The target is a PqqD family protein from an unclassified Brachybacterium, or possibly one domain of it: MRYRLKDLVHDEHEDGTMWVGALPHGPIVQVTGAGLLVMDAMLAAEGEPRDAAEITAFLRTMYEDLPVEAEGMIAEFLRELEQLGVVEQEH

The starting binder is a 119-residue nanobody (VHH): EVQLVESGGGVVQPGGSLRLSCAASGSTYTRYSMAWYRQAPGKQRELVALIDPDGNTESADSVKGRFTISRVNAKDTVYLQMNSLRPEDTALYYCYMGVSLIGMRVFYWGQGTLVTVSS

The two are predicted to dock like this:
Amino acid sequence: MRYRLKDLVHDEHEDGTMWVGALPHGPIVQVTGAGLLVMDAMLAAEGEPRDAAEITAFLRTMYEDLPVEAEGMIAEFLRELEQLGVVEQEH
Amino acid sequence: EVQLVESGGGVVQPGGSLRLSCAASGSTYTRYSMAWYRQAPGKQRELVALIDPDGNTESADSVKGRFTISRVNAKDTVYLQMNSLRPEDTALYYCYMGVSLIGMRVFYWGQGTLVTVSS
């Protein structure tokens, strides 16, 4: 499943976290830890849709110690972000 | 989709009691914190009481001994028992749910329920 960041992403980060909201009535999401790496990969794509495998491959070019389960974890993270209105599925 | 549905606000005389309720409808989370915040006109929003996933509670010093937070996990519902109410407790009371997931924390807010303490 391919996703891209929605235009509703408002705030990057203050103390090494990223704050995102689907205004005006959506939940507020604080992206932390490993989630920030996924968000950086999505931002680097500049609006191009990406799936979990593509994001994982990108991150493996930058980090040697990604878990064996990274692709599955990234897929779940993207699914959660889509349900929260932060990303949207490719049409 | 999670919605926080608040009830129990109203007008009460000083020294009276109220019980606020908040149900987290549509939630599939198994571990989360719930809390009550309040905001009086011209003031910053402040934490009133919090209950964590394990049932540990915390309360603001200004309400200790008067307000009690509790939850019923089977109903995904949190309560705030407010006793010995004072005029300075007048505020809009917001329900809050906080969830920690891998790579993110998610924060939900209710629309608020008004508590007015006056004669």
């Amino acid at each position: 499943m391919r996703y891209r960041l929605k235009d509703l992403v408002h705030d990057e980060h203050e103390d090494g976290t990223m704050w995102v909201g689907a205004l005006p009535h959506g939940p507020i999401v604080q992206v932390t830890g490993a989630g920030l790496l996924v968000m950086d990969a999505m931002l680097a794509a500049e609006g191009e849709p990406r799936d979990a495998a593509e994001i994982t491959a990108f991150l493996r070019t930058m980090y040697e110690d990604l878990p064996v389960e990274a692709e599955g974890m990234i897929a779940e993270f993207l699914r959660e972000l889509e349900q929260l209105g932060v990303v949207e599925q490719e049409h | 989709e999670v919605q926080l549905v608040e009830s129990g606000g109203g007008v009460v005389q000083p020294g009276g009691s109220l019980r606020l309720s908040c149900a987290a409808s549509g939630s599939t989370y198994t571990r989360y914190s719930m809390a009550w915040y309040r905001q009086a006109p011209g003031k910053q929003r402040e934490l009133v009481a919090l209950i964590d996933p394990d049932g540990n509670t915390e309360s603001a010093d200004s309400v200790k001994g008067r307000f009690t937070i509790s939850r019923v996990n089977a109903k995904d519902t949190v309560y705030l028992q407010m006793n010995s109410l004072r005029p300075e407790d007048t505020a809009l009371y917001y329900c809050y749910m906080g969830v920690s997931l891998i790579g993110m924390r998610v924060f939900y807010w209710g629309q608020g329920t008004l508590v007015t303490v006056s004669s």

The site combines a strand running from P27 to V31, nearby W19 and the loop residue T32 with a largely hydrophobic helical surface that includes A34, G35, M73, F77, E80, L81 and L84. The nanobody, numbered sequentially, reaches it through CDR3. Binder residues G103, R105 and F107 form backbone hydrogen bonds with target T32, Q30 and I28, respectively, while binder M104 lies against target V29, F77 and L81.

All structures and outcomes described here are computed, and none has been measured. Each trial makes its replacements in the template, the best design up to that point.

Trial 1 combines I102W and M104V and scores far below the template. Binder I102 only grazes target M73 and F77, whereas M104 is well engaged. The variant has no reliable modelled placement, so either the bulky tryptophan or the shorter valine could be responsible.

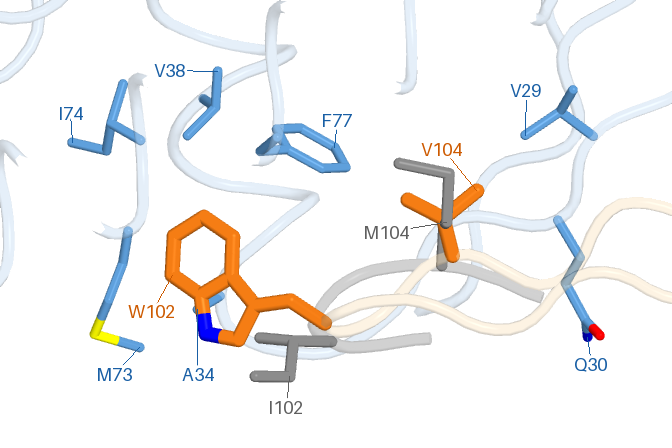
M104V and I102W near target V29, M73 and F77, with old side chains in gray, new ones in orange and target residues in blue. In every panel, a dashed line is a polar contact in that particular model; the text goes by what most predictions agree on, which may be fewer bonds.

Trial 2, G103E with R105M, is a large predicted loss. Both original residues hydrogen-bond to the target, at T32 and Q30, and the variant cannot be placed with confidence. Adding a charge near a hydrophobic surface and removing a polar partner for Q30 are both plausible costs.

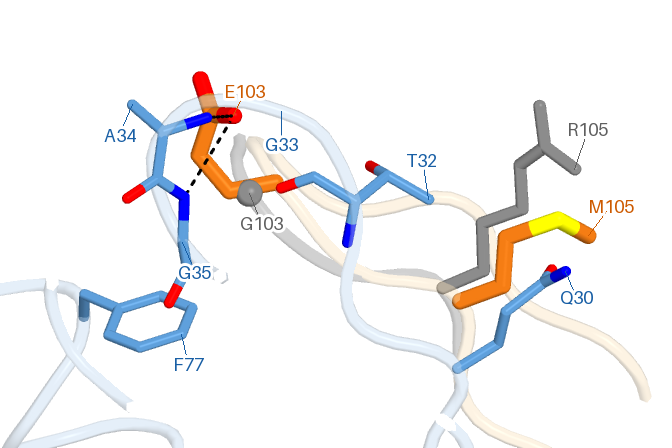
G103E and R105M beside target Q30, T32, A34 and F77.

Trial 3 makes M104I alone and is predicted to bind far worse, with no dependable bound structure. Isoleucine is hydrophobic too, but it branches close to the backbone and probably cannot follow methionine's path among target V29, F77 and L81.

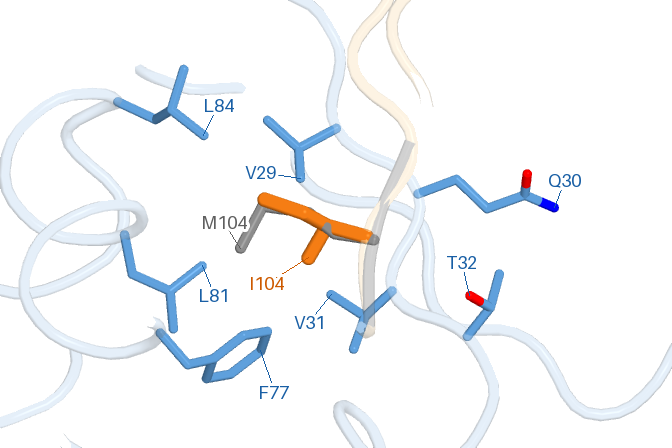
M104I among target V29, F77 and L81.

Trial 4 pairs G103F with V106P and scores far below the template, leaving the binding arrangement uncertain. Binder V106 touches target P27 and L84 and sits between residues that pair with the target strand. Proline could distort that stretch, although this trial cannot separate the replacements.

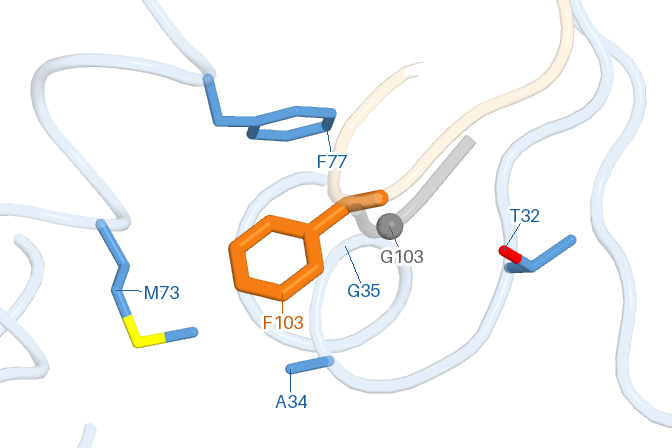
G103F near target T32, A34, G35, M73 and F77.

Trial 5, R105N, is a predicted gain. Asparagine keeps both the backbone pairing and the additional hydrogen bond with target Q30, while giving up arginine's packing against it. A short, neutral side chain may make the same bond with less flexibility to lose. The template now carries N105.

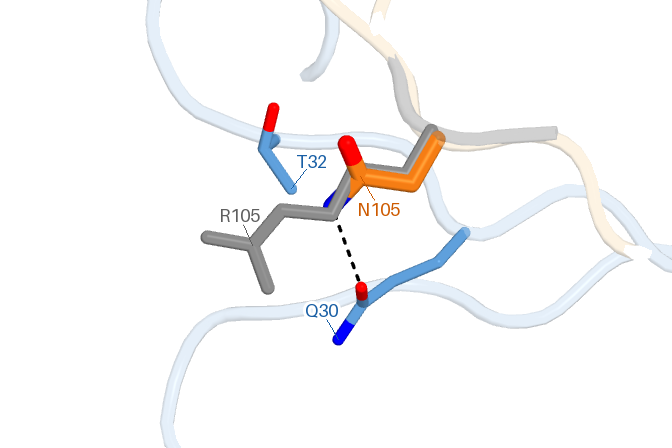
R105N beside target Q30 and T32.

Trial 6 combines G103F and F107M and is predicted to bind better. F103 retains the backbone pairing with target T32, adds another hydrogen bond to it, and lays its ring against A34, G35, M73 and F77. Neighbouring binder I102 now settles against target M73, E76 and F77.

M107 preserves the old contacts with target W19 and I28 and also reaches Q30. Both replacements enter the template. Since F103 is accommodated here, V106P becomes the likelier cause of the loss in trial 4.

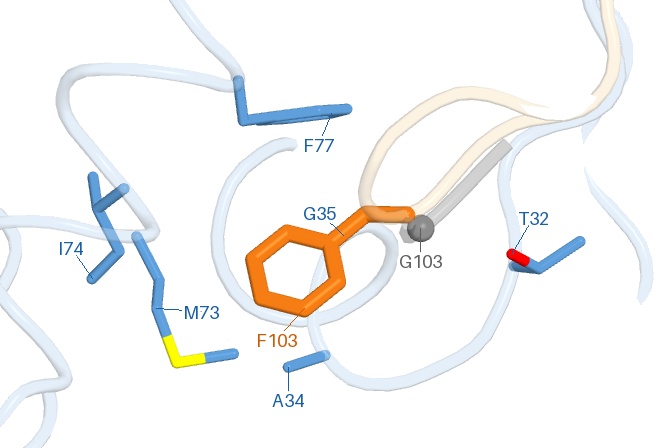
G103F among target T32, A34, G35, M73 and F77.

Trial 7 reverts one position, F103G, and gives a large predicted loss. Backbone pairing with target T32 survives, but the ring's contacts and the extra hydrogen bond disappear, as does the packing of binder I102. This isolates F103 as a major contributor, apparently both covering the helical surface and positioning its neighbour. M107 has no demonstrated benefit of its own.

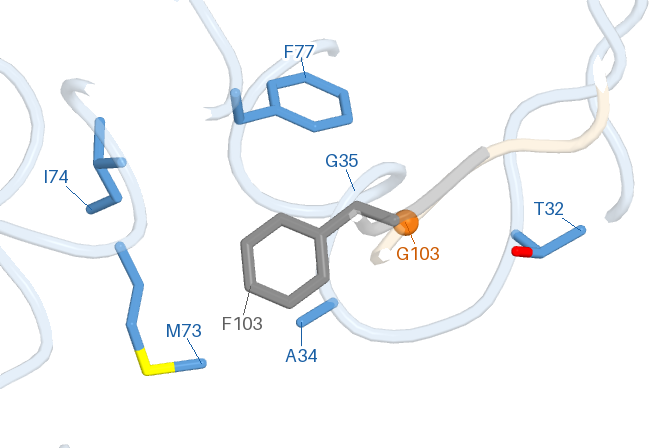
F103G near target T32, A34, M73 and F77.

Trial 8, F103I with N105G, is a far poorer predicted binder and yields no trustworthy model of the complex. It removes both the ring beside target M73 and F77 and the polar side chain facing Q30. Glycine may also loosen the paired backbone, but the individual costs are unknown.

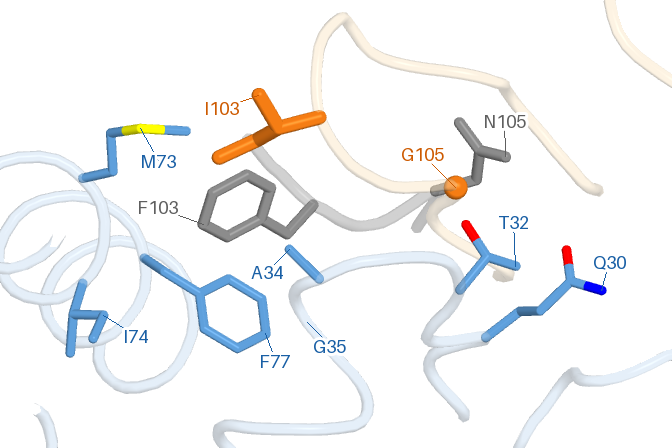
F103I and N105G near target Q30, T32, M73 and F77.

Trial 9 makes I102F and Y108E and scores far below the template. In the template, I102 fits against target M73, E76 and F77, and Y108 rests on P27. The variant's position is unresolved. A larger residue at 102 might crowd the helix, while glutamate is an unpromising partner for a nonpolar proline ring.

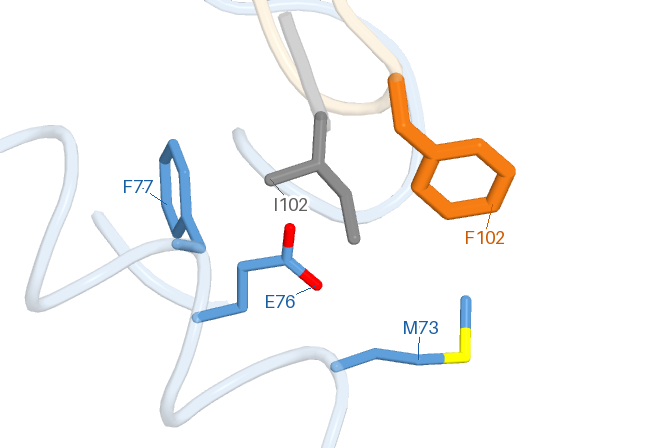
I102F beside target M73, E76 and F77.

Trial 10 combines L101V and V106L and is predicted to bind worse. The shorter V101 hardly reaches target E80. L106 keeps contact with target L84 but trades P27 for V29. Either shift could explain the loss, even though both positions stay hydrophobic.

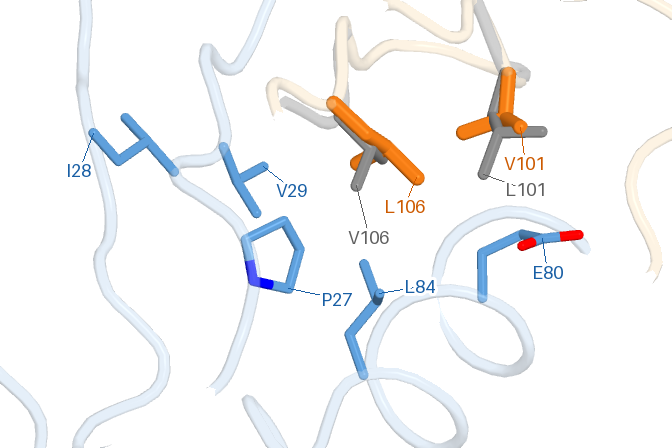
V106L and L101V near target P27, V29, E80 and L84.

Trial 11, M104L, scores below the template. Methionine in the current template also touches target E80 and makes a backbone hydrogen bond to T32. Leucine keeps V29, F77 and L81 and adds V31, but loses both the E80 contact and that bond. Its branched shape seems to fit less well, though it is tolerated better than isoleucine was in the starting design.

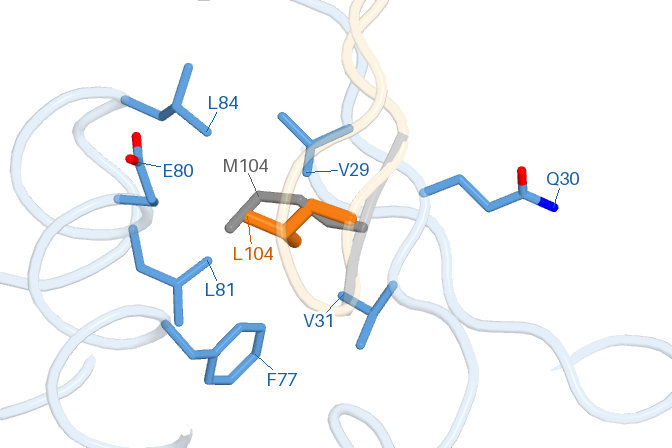
M104L among target V29, V31, F77, E80 and L81.

Trial 12, Y108M, is a predicted loss. Tyrosine lies against target P27, whereas methionine only brushes it. Aromatic faces stack well on proline rings, and a flexible chain probably offers a poorer surface.

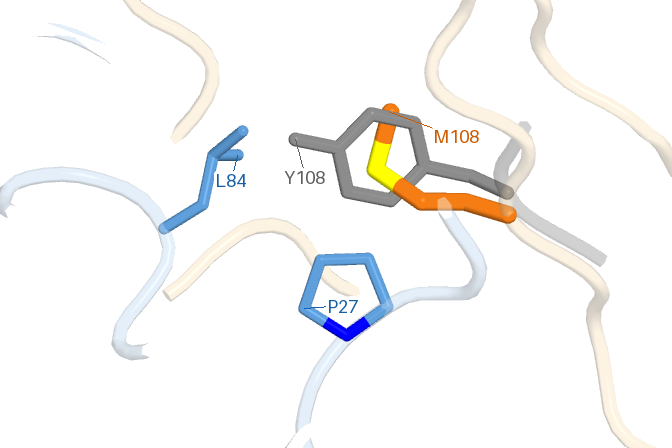
Y108M near target P27 and L84.

Trial 13, F103Y, scores about level with the template. Tyrosine reproduces the hydrogen bonds to target T32 and the contacts with A34, G35, M73 and F77. The hydroxyl appears to be tolerated without adding anything, and the template keeps F103.

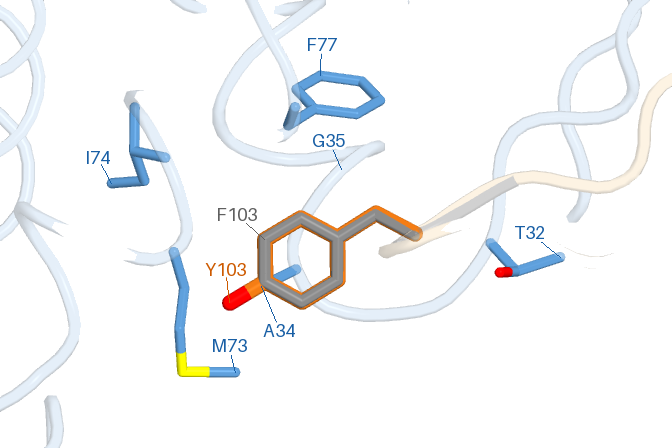
F103Y among target T32, A34, G35, M73 and F77.

Trial 14 pairs I102Y with M104F and is predicted to bind far worse, with no credible bound arrangement. Both original side chains touch target F77, as does binder F103. Additional rings may overcrowd this area, though neither replacement can be singled out.

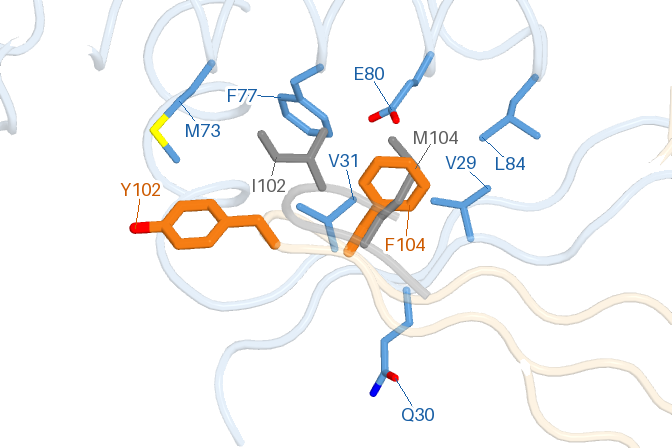
M104F and I102Y near target V29, M73, F77 and E80.

Trial 15, F103L, is a poorer predicted binder. Leucine retains the bonds to target T32 and contact with A34, G35 and F77, but no longer reaches M73. Binder M104 also loses its backbone bond to T32. With leucine costing less than glycine and tyrosine matching phenylalanine, the position appears to reward hydrophobic coverage, best supplied by a ring.

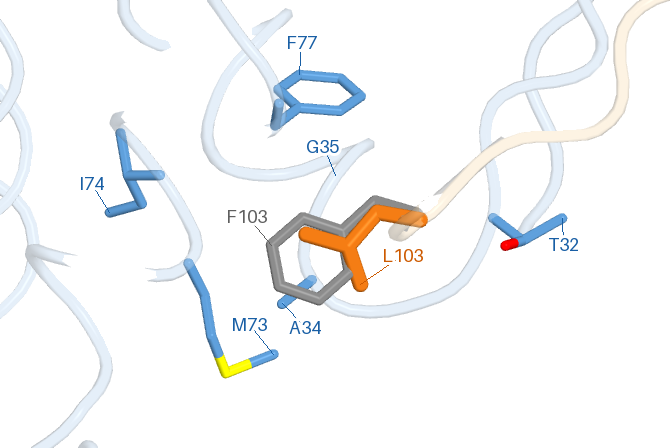
F103L near target T32, A34, G35, M73 and F77.

Trial 16, L101R, brings a large predicted loss. Arginine turns leucine's packing against target E80 into a salt bridge, but binder I102 loses contact with E76 and F77, and M104 loses its backbone bond to T32. The charge pair seemingly cannot repay the disturbance to the rest of the loop.

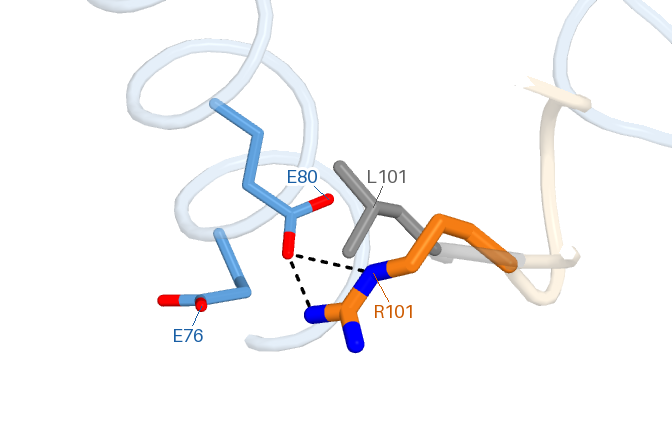
L101R beside target E76 and E80.

Trial 17, M104Y, scores far below the template and cannot be reliably positioned on the target. A rigid ring with a polar tip probably does not fit where methionine threads among target V29, F77, E80 and L81. Together with the isoleucine and leucine results, this suggests a space that selects for shape as well as hydrophobicity.

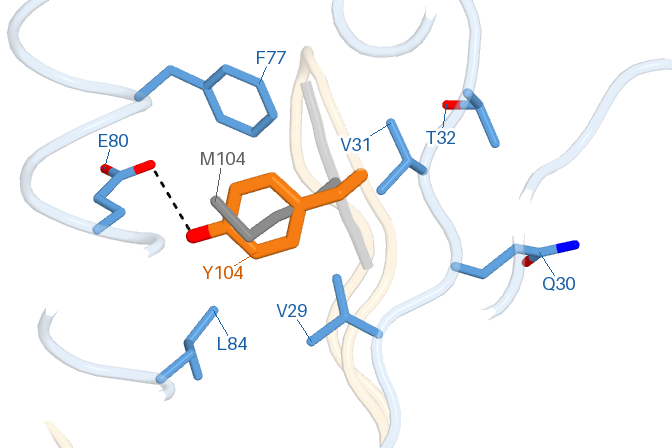
M104Y among target V29, V31, F77 and E80.

The best design overall is the template from trial 6, carrying G103F, R105N and F107M. It is predicted to bind far better than the start, with moderate confidence in the modelled interface.

Its sequence is: EVQLVESGGGVVQPGGSLRLSCAASGSTYTRYSMAWYRQAPGKQRELVALIDPDGNTESADSVKGRFTISRVNAKDTVYLQMNSLRPEDTALYYCYMGVSLIFMNVMYWGQGTLVTVSS

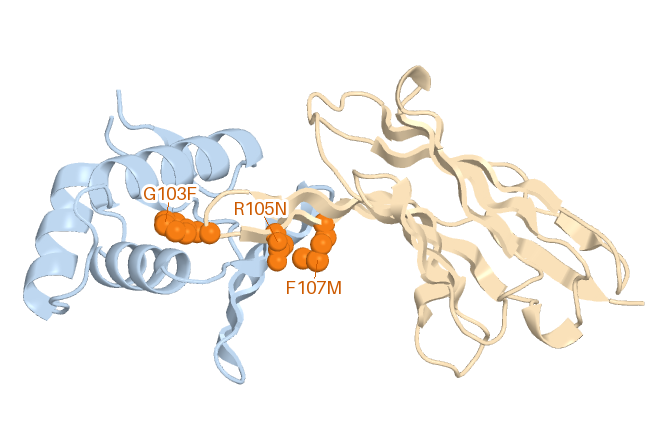
The final complex, with the target in pale blue, the binder in pale orange and side chains that differ from the start as orange spheres.

For this target, the predictions favor a CDR3 whose backbone pairs with target I28, Q30 and T32 while its side chains cover the adjacent helices. Binder positions 103 and 104 have the clearest requirements: phenylalanine or tyrosine at 103 against target A34, G35, M73 and F77, and slender, flexible methionine at 104 against V29, F77 and L81. Asparagine is preferred to arginine at 105, opposite target Q30, and tyrosine to methionine at 108, over P27.

Around these, the predictions support keeping L101, I102 and V106, though the evidence for the latter two comes only from paired replacements. Position 107 contacts target W19 and I28 with either phenylalanine or methionine. They argue against shrinking 103, putting branched or aromatic residues at 104, and using arginine at 101 to reach target E80. More tentatively, they disfavor aromatic residues at 102 and proline within the paired stretch of backbone.